Designing a minibinder against a sigma 70 region 4 domain protein

The target is an RNA polymerase sigma factor 70 region 4 type 2 domain-containing protein from Pseudonocardiaceae, possibly just one domain of it.

Target sequence: MSTSPRVWTDFDEFFRTEFLCVVGFVVKAGVGRDEARDAAQEAMADAFRLWSGLTNPSAWVRRAAYGHAMRHYSRDQEGYRRALAGGWAAPQTVTDPWAAIHEGPAVAVLLAKLPVRQRMVMAWHLDGFDVAEIAEQLHIRPATVRSTLRHARTRLQKLLDNPAQQLEGGENGGR

The binder is a helical minibinder of 81 residues that starts as: MSEKEKEELDRELDKKFVIILMLKGELEENKDKISEEDYKEIKEAFDKAQDLLENEDPKAFELLKESQKRFEEILEEIRSK

Predicted complex (target, then binder):
Amino acid sequence: MSTSPRVWTDFDEFFRTEFLCVVGFVVKAGVGRDEARDAAQEAMADAFRLWSGLTNPSAWVRRAAYGHAMRHYSRDQEGYRRALAGGWAAPQTVTDPWAAIHEGPAVAVLLAKLPVRQRMVMAWHLDGFDVAEIAEQLHIRPATVRSTLRHARTRLQKLLDNPAQQLEGGENGGR
Amino acid sequence: MSEKEKEELDRELDKKFVIILMLKGELEENKDKISEEDYKEIKEAFDKAQDLLENEDPKAFELLKESQKRFEEILEEIRSK
């Protein structure tokens, strides 16, 4: 459970503590495990070079890792849809659902069924970021974060009640 | 309870809710491999934990932990056969 912001004084400690969490974040955002690991490594290399200027490295590296992943692995809807369909994607292959849930792979299959804004807000939320921090990272209002979490909960509940239903963008265009 | 404490509770409740959804999905995937008695036992426990979470009741946390352990035991028995 996240309790308070962590102040990091040493990049090596930051890396050892946060690397797998960042991989898990990128996986929860809809990226395959190997691709997410590569993107997290790139983001950590960036963070190392910029270390003295980073005031919130935990949030920064997650944004950077997601950015790297999007540039390299899912540049269009077709690549993203293949990742979700499981022909090429890691999300369907969560092999240890009892592993640490906060590392991302165990919940990624469920989050992949959410519209992108709901998935992103939930990914940040589950990693311990509060509403104000998420709002800042996604450039949306705190009230929008709260309503998006509420909509994400509702959609996940509907998926559980009707597992044959797969939500697509055509049902509800709102975010 | 302060606003910050409520936000932290909401986050923990949401984490557990996502976990319950994942576990219920896995239970349904294995329904044909699990006895009807075990399936009902686990499903009822997960449903109860979900109800507690929907009422923002932290008692859901212990129930979920116990239910996960029991489900894991059942799955291990299946894998060892």
């Amino acid at each position: 459970m996240s309790t308070s912001p962590r102040v990091w004084t040493d990049f090596d400690e930051f890396f050892r503590t946060e690397f797998l969490c960042v991989v898990g974040f990128v996986v929860k955002a809809g990226v395959g495990r190997d691709e997410a690991r590569d993107a997290a490594q790139e983001a950590m290399a960036d963070a190392f070079r910029l270390w003295s200027g980073l005031t919130n490295p935990s949030a920064w590296v997650r944004r950077a890792a997601y950015g790297h992943a999007m540039r390299h692995y899912s540049r269009d809807q077709e690549g993203y849809r293949r990742a979700l369909a499981g022909g090429w994607a890691a999300p369907q292959t969560v092999t240890d659902p009892w592993a640490a849930i906060h590392e991302g792979p165990a919940v990624a299959v469920l989050l992949a069924k959410l519209p992108v804004r709901q998935r992103m807000v939930m990914a940040w939320h589950l990693d311990g970021f509060d509403v104000a921090e998420i709002a800042e990272q996604l450039h949306i209002r705190p009230a929008t974060v709260r309503s998006t979490l509420r909509h994400a909960r509702t959609r996940l509940q509907k998926l559980l009640d009707n597992p044959a239903q797969q939500l697509e963008g055509g049902e509800n265009g709102g975010r | 309870m302060s606003e910050k404490e409520k936000e932290e509770l909401d986050r923990e409740l949401d984490k557990k809710f996502v976990i319950i959804l994942m576990l219920k999905g896995e239970l349904e995937e294995n329904k044909d491999k699990i006895s009807e008695e075990d399936y009902k036992e686990i499903k009822e426990a997960f449903d109860k934990a979900q109800d507690l979470l929907e009422n923002e009741d932290p008692k859901a946390f212990e129930l979920l932990k116990e239910s996960q352990k029991r489900f894991e035991e059942i799955l291990e028995e299946i894998r060892s056969k």

The site on the target spans helices and neighbouring loops. It includes hydrophobic residues such as L110, L126, L156 and L160, polar ones such as H125, R153 and Q157, and the loop from G128 to D130. All structures and outcomes here are model predictions, untested by experiment.

Each step mutates the binder and is compared with the parent sequence, meaning the best design so far. The starting design has no reliably predicted placement on the target.

What does V18L, in the binder's first helix, do? It scores above the starting design and is kept. A definite complex now appears, with L18 against the target's I101, V107 and L126. Leucine reaches one carbon farther than valine and favors helices more, either of which may help it settle on this hydrophobic surface.

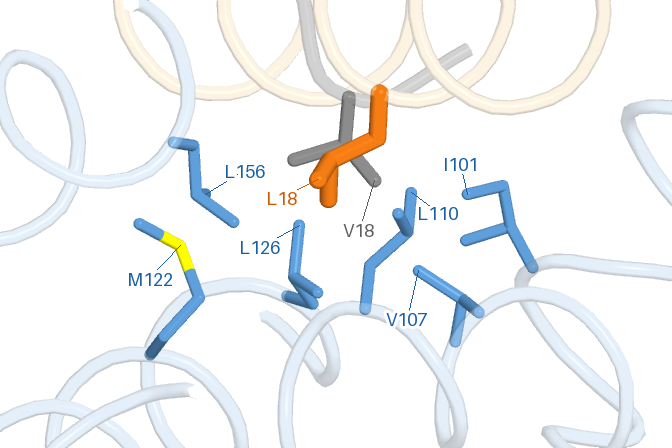
V18L is shown with the old side chain in gray, the new one in orange and target residues, including I101, V107 and L126, in blue. Throughout, dashed lines are the polar contacts of just the one model drawn; the discussion ignores those that don't recur across predictions.

How do D14S and L21F fare together? They score far below the parent sequence and are dropped. In the parent, D14 hydrogen-bonds to the target's H125 and forms a salt bridge with R153, while L21 lies against L110, L156 and L160. The mutant cannot be placed with confidence. Serine gives up the charge and phenylalanine may crowd the leucines, but either could be responsible.

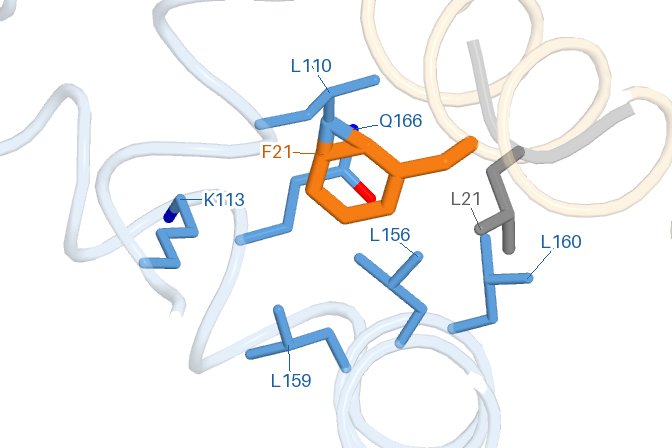
L21F is shown with target residues including L110, L156 and L160.

What about R11F with F17W, also in the first helix? This pair falls far below the parent sequence, leaving no dependable complex. R11 had hydrogen-bonded to the target backbone at H125, G128 and F129, which a phenylalanine side chain cannot do. F17 had rested on the target's Q157, where tryptophan may be too bulky.

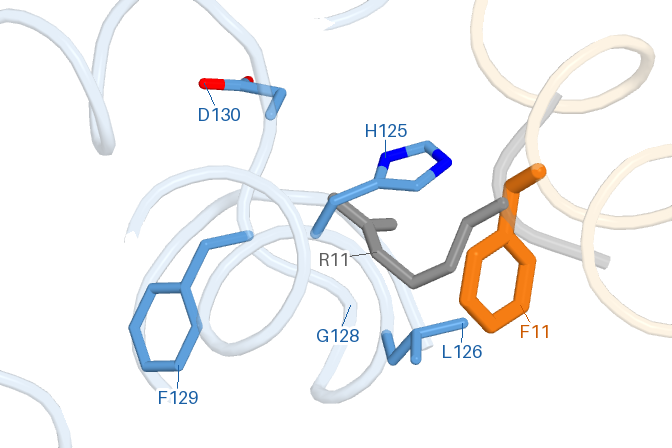
R11F is shown with target residues including H125, G128 and F129.

Where do E7Q and the second-helix mutation E54D take the design? Above the parent sequence, so both carry forward. E7 sat near the target's D130, negative charge beside negative charge. Neutral Q7 packs against D130 and V131 and hydrogen-bonds to the V131 backbone. E54 only grazed Q157, D54 has no lasting contact, and the binder's M22 now meets I101. Relief of repulsion is the likeliest explanation, though E7Q is not tested alone.

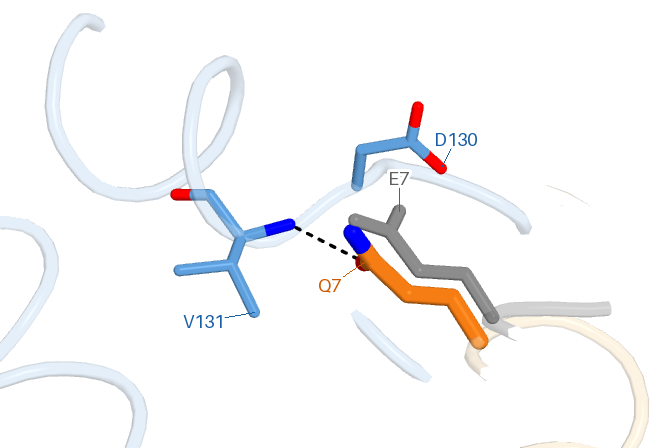
E7Q is shown with the target's D130 and V131.

Now take D14Y along with K65A and Q68P in the third helix: what follows? The design scores far below the parent sequence and loses its defined placement. Tyrosine, like serine earlier, cannot keep D14's salt bridge to the target's R153. K65 had no regular partner, but Q68 touched the target's P97, and proline tends to break helices, so there is more than one plausible cause.

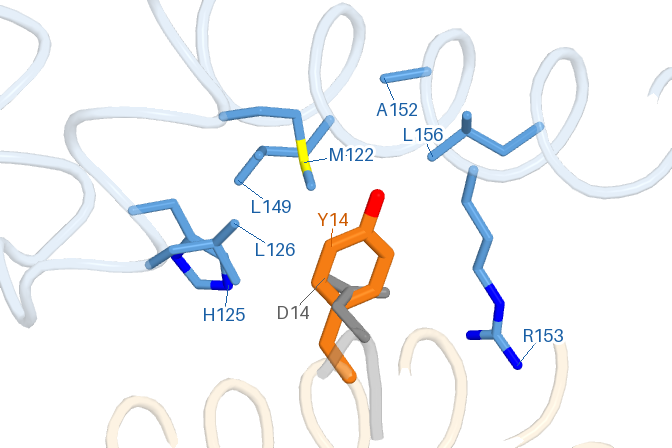
D14Y is shown with target residues including H125 and R153.

What happens with I19Q and L21G? The score drops far below that of the parent sequence, and the model no longer settles on a complex. I19 had packed against the target's W98 and I101, and L21 against L110, L156, L159 and L160. Glycine removes that leucine side chain and tends to loosen a helix. Together with L21F, this suggests that leucine's size suits the spot, although neither mutation came alone.

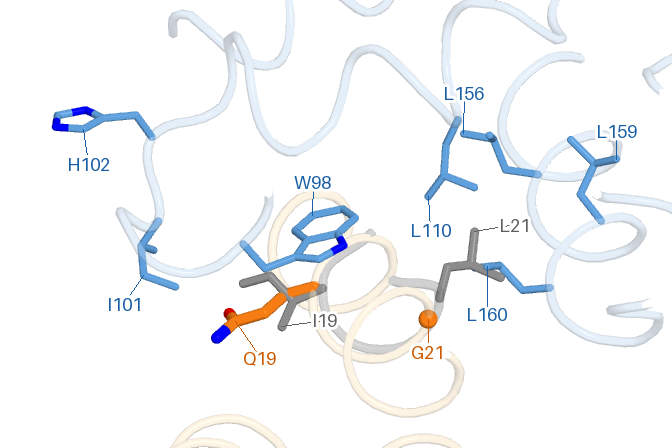
L21G and I19Q are shown with target residues including W98, I101, L110, L156 and L160.

And I19K, M22I and E26Q, all along the first helix? These score above the parent sequence and become part of it. The binder shifts, and position 19 trades the target's W98 and I101 for a salt bridge with E103. I22 keeps methionine's contacts with A106, V107 and L110 but not I101. Q26 hydrogen-bonds to the A100 backbone, where E26 had no partner. In the third helix, E72 reaches I101 and R79 reaches W98. No single mutation can take the credit, but position 19 evidently need not be hydrophobic.

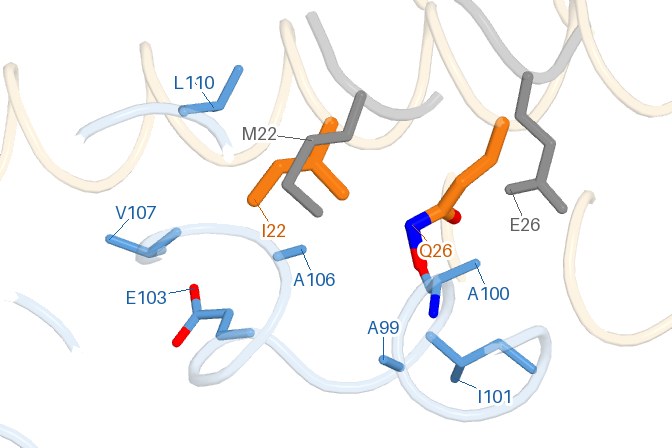
M22I and E26Q are shown with target residues including A100, A106, V107 and L110.

What comes of D10W and L13I in the same helix? The pair scores above the parent sequence and is retained. Their own contacts do not explain it: W10 only brushes the target's H125 and R153, as D10 did, and neither residue at 13 holds a contact. The binder moves again, however. K24 gains a hydrogen bond to the target's L159 backbone, while F46 and L53 of the second helix meet L160 and Q157, respectively. I22 leaves V107 and Q26 leaves A100. The benefit may be indirect, through how the helices sit.

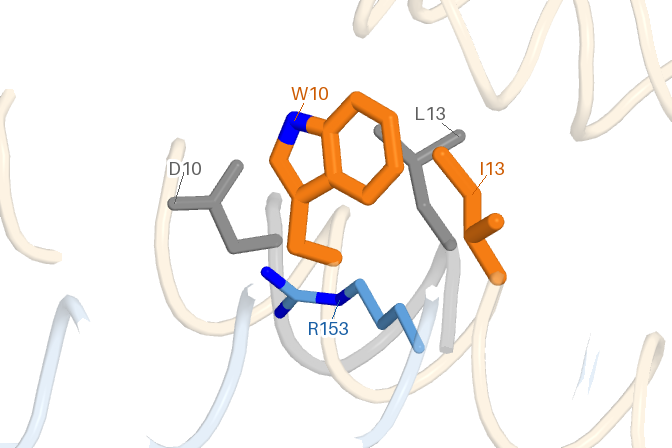
D10W and L13I are shown with the target's R153.

How does K24L with R79Y compare? It scores below the parent sequence, which stays unchanged. L24 still touches the target's L160, but cannot donate lysine's hydrogen bond to the L159 backbone. The binder's F17 also loses L160, and L21 loses L159. Position 79, in the third helix, has no lasting contact before or after, so the lost hydrogen bond is the more visible suspect.

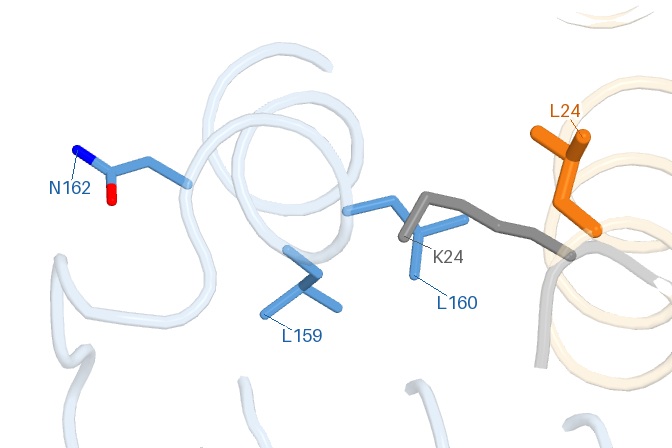
K24L is shown with the target's L159, L160 and N162.

What is the effect of E8Q and F46L? They land far below the parent sequence. E8 had touched the target's M1 and F46 its L160, but neither replacement keeps a contact and the binder shifts. Leucine may be too short to reach L160 from the second helix, although the charge removed at position 8 could matter too.

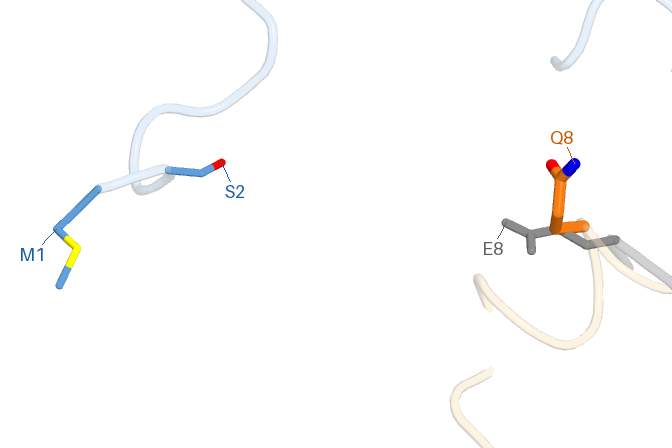
E8Q is shown with the target's M1 and S2.

Consider E5D with F17Y: where does that leave the design? Far below the parent sequence. Position 5 stays off the target either way. F17 lay against the target's L156, Q157 and L160, whereas Y17 meets only R153. The binder's L21 loses L159, and K24 loses both L159 and L160. The added hydroxyl may fit poorly among the leucines and displace the ring.

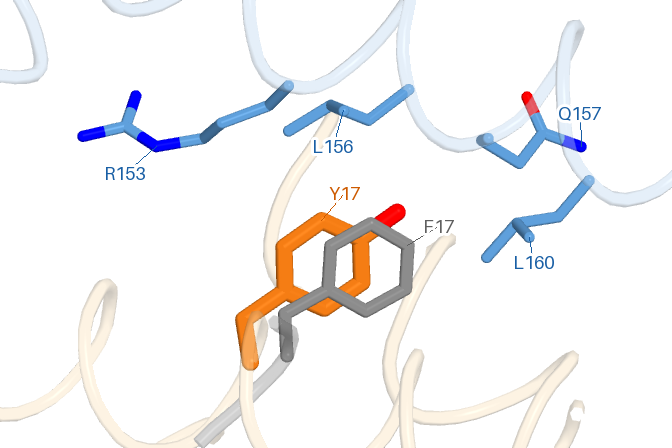
F17Y is shown with the target's R153, L156, Q157 and L160.

What if R11F is paired with K4E? The result scores far below the parent sequence. F11 does pack against the target's M1, H125, L126 and G128, but arginine's backbone hydrogen bonds are gone, and the binder's Q7 loses its hold on V131. K4 had lightly touched S2, T3, S4 and D130, while E4 makes no persistent contact. Packing seems a poor substitute for those hydrogen bonds, though a new acid near D130 may also hurt.

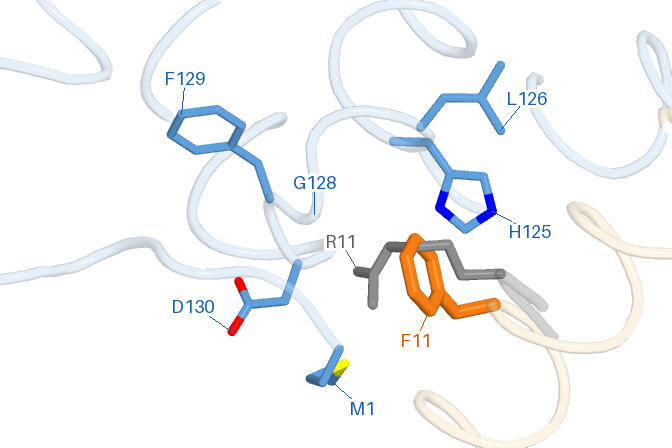
R11F is shown with target residues including M1, H125, L126 and G128.

How do K4Q and F17K turn out? They score below the parent sequence and are set aside. Q4 remains marginal, skimming the target's T3 and D130. K17 hydrogen-bonds to Q157 and touches L160, but gives up L156. As the binder shifts, W10 gains R153, Q50 gains L160 and D54 hydrogen-bonds to Q157, while L21 loses L156 and K24 loses L159 and L160. Flexible lysine may partly stand in for the ring, with new contacts offsetting some of the loss.

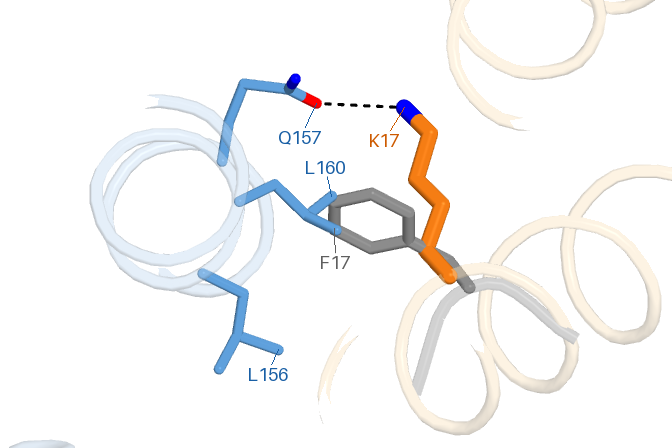
F17K is shown with the target's L156, Q157 and L160.

What do two histidines, R11H and F17H, bring? A score far below the parent sequence, with no trustworthy placement. Histidine is probably too short to reproduce R11's hydrogen bonds to the target's H125, G128 and F129. It is also smaller and more polar than F17, which lay on L156 and L160. Their effects cannot be separated.

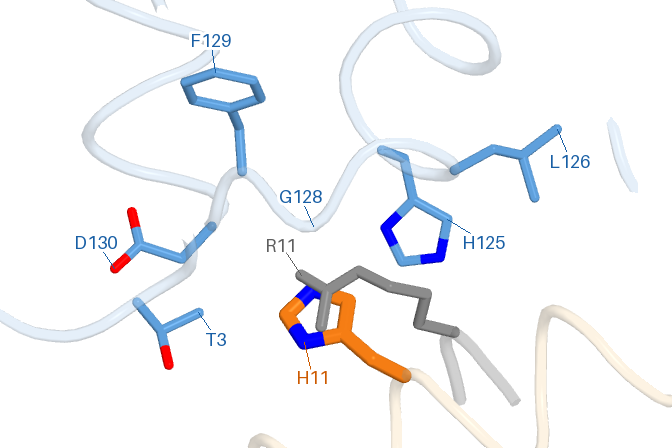
R11H is shown with target residues including H125, G128 and F129.

What does I20V do on its own? It scores below the parent sequence. I20 made only glancing contact with the target's L160, and V20 makes none that lasts. Its neighbours change too: F17 loses L160, L18 loses L110 and L21 loses L159. The one missing carbon may help support the surrounding side chains.

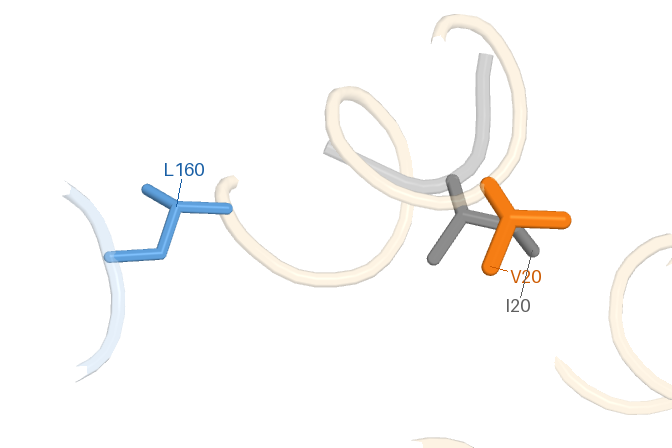
I20V is shown with the target's L160.

The best design overall is the parent sequence reached with D10W and L13I, which also carries V18L, E7Q, E54D, I19K, M22I and E26Q. It scores far above the start, and its interface is predicted with confidence.

Final sequence: MSEKEKQELWREIDKKFLKILILKGQLEENKDKISEEDYKEIKEAFDKAQDLLDNEDPKAFELLKESQKRFEEILEEIRSK

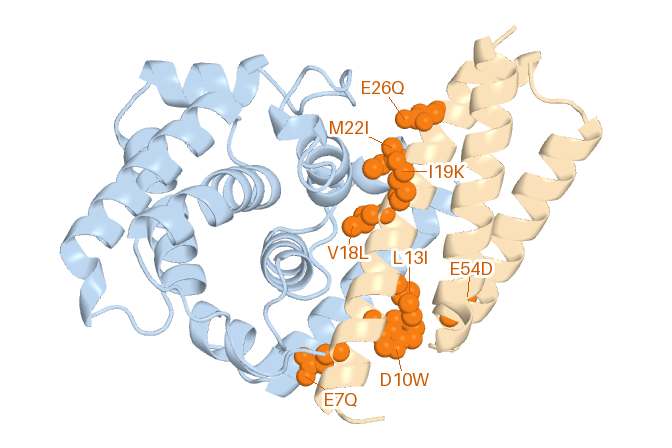
The whole final complex is shown with the target in pale blue, the binder in pale orange and side chains that differ from the start as orange spheres.

So what does this target want? The predictions favor a first helix with a hydrophobic stripe: F17 on the target's L156, Q157 and L160, L18 on L110 and L126, L21 among L110, L156, L159 and L160, and I22 on A106. The binder's F46 and L53 add packing from the second helix. Of these positions, only 18 is tested alone, and there leucine is preferred to valine. Isoleucine is likewise preferred at the supporting position 20.

Around that stripe, the predictions favor matched polar side chains on the binder: neutral Q7 beside D130, R11 reaching the backbone at H125, G128 and F129, acidic D14 at H125 and R153, K19 at E103, and K24 at the L159 backbone. E56, in a binder loop, adds a salt bridge with R150.

They argue against placing an acid near the target's D130, exchanging the hydrogen bonds of R11, D14 or K24 for hydrophobic bulk, resizing L21, shortening F46, or making F17 larger or more polar. Most of these warnings come from combined mutations, so they are less certain for any one position.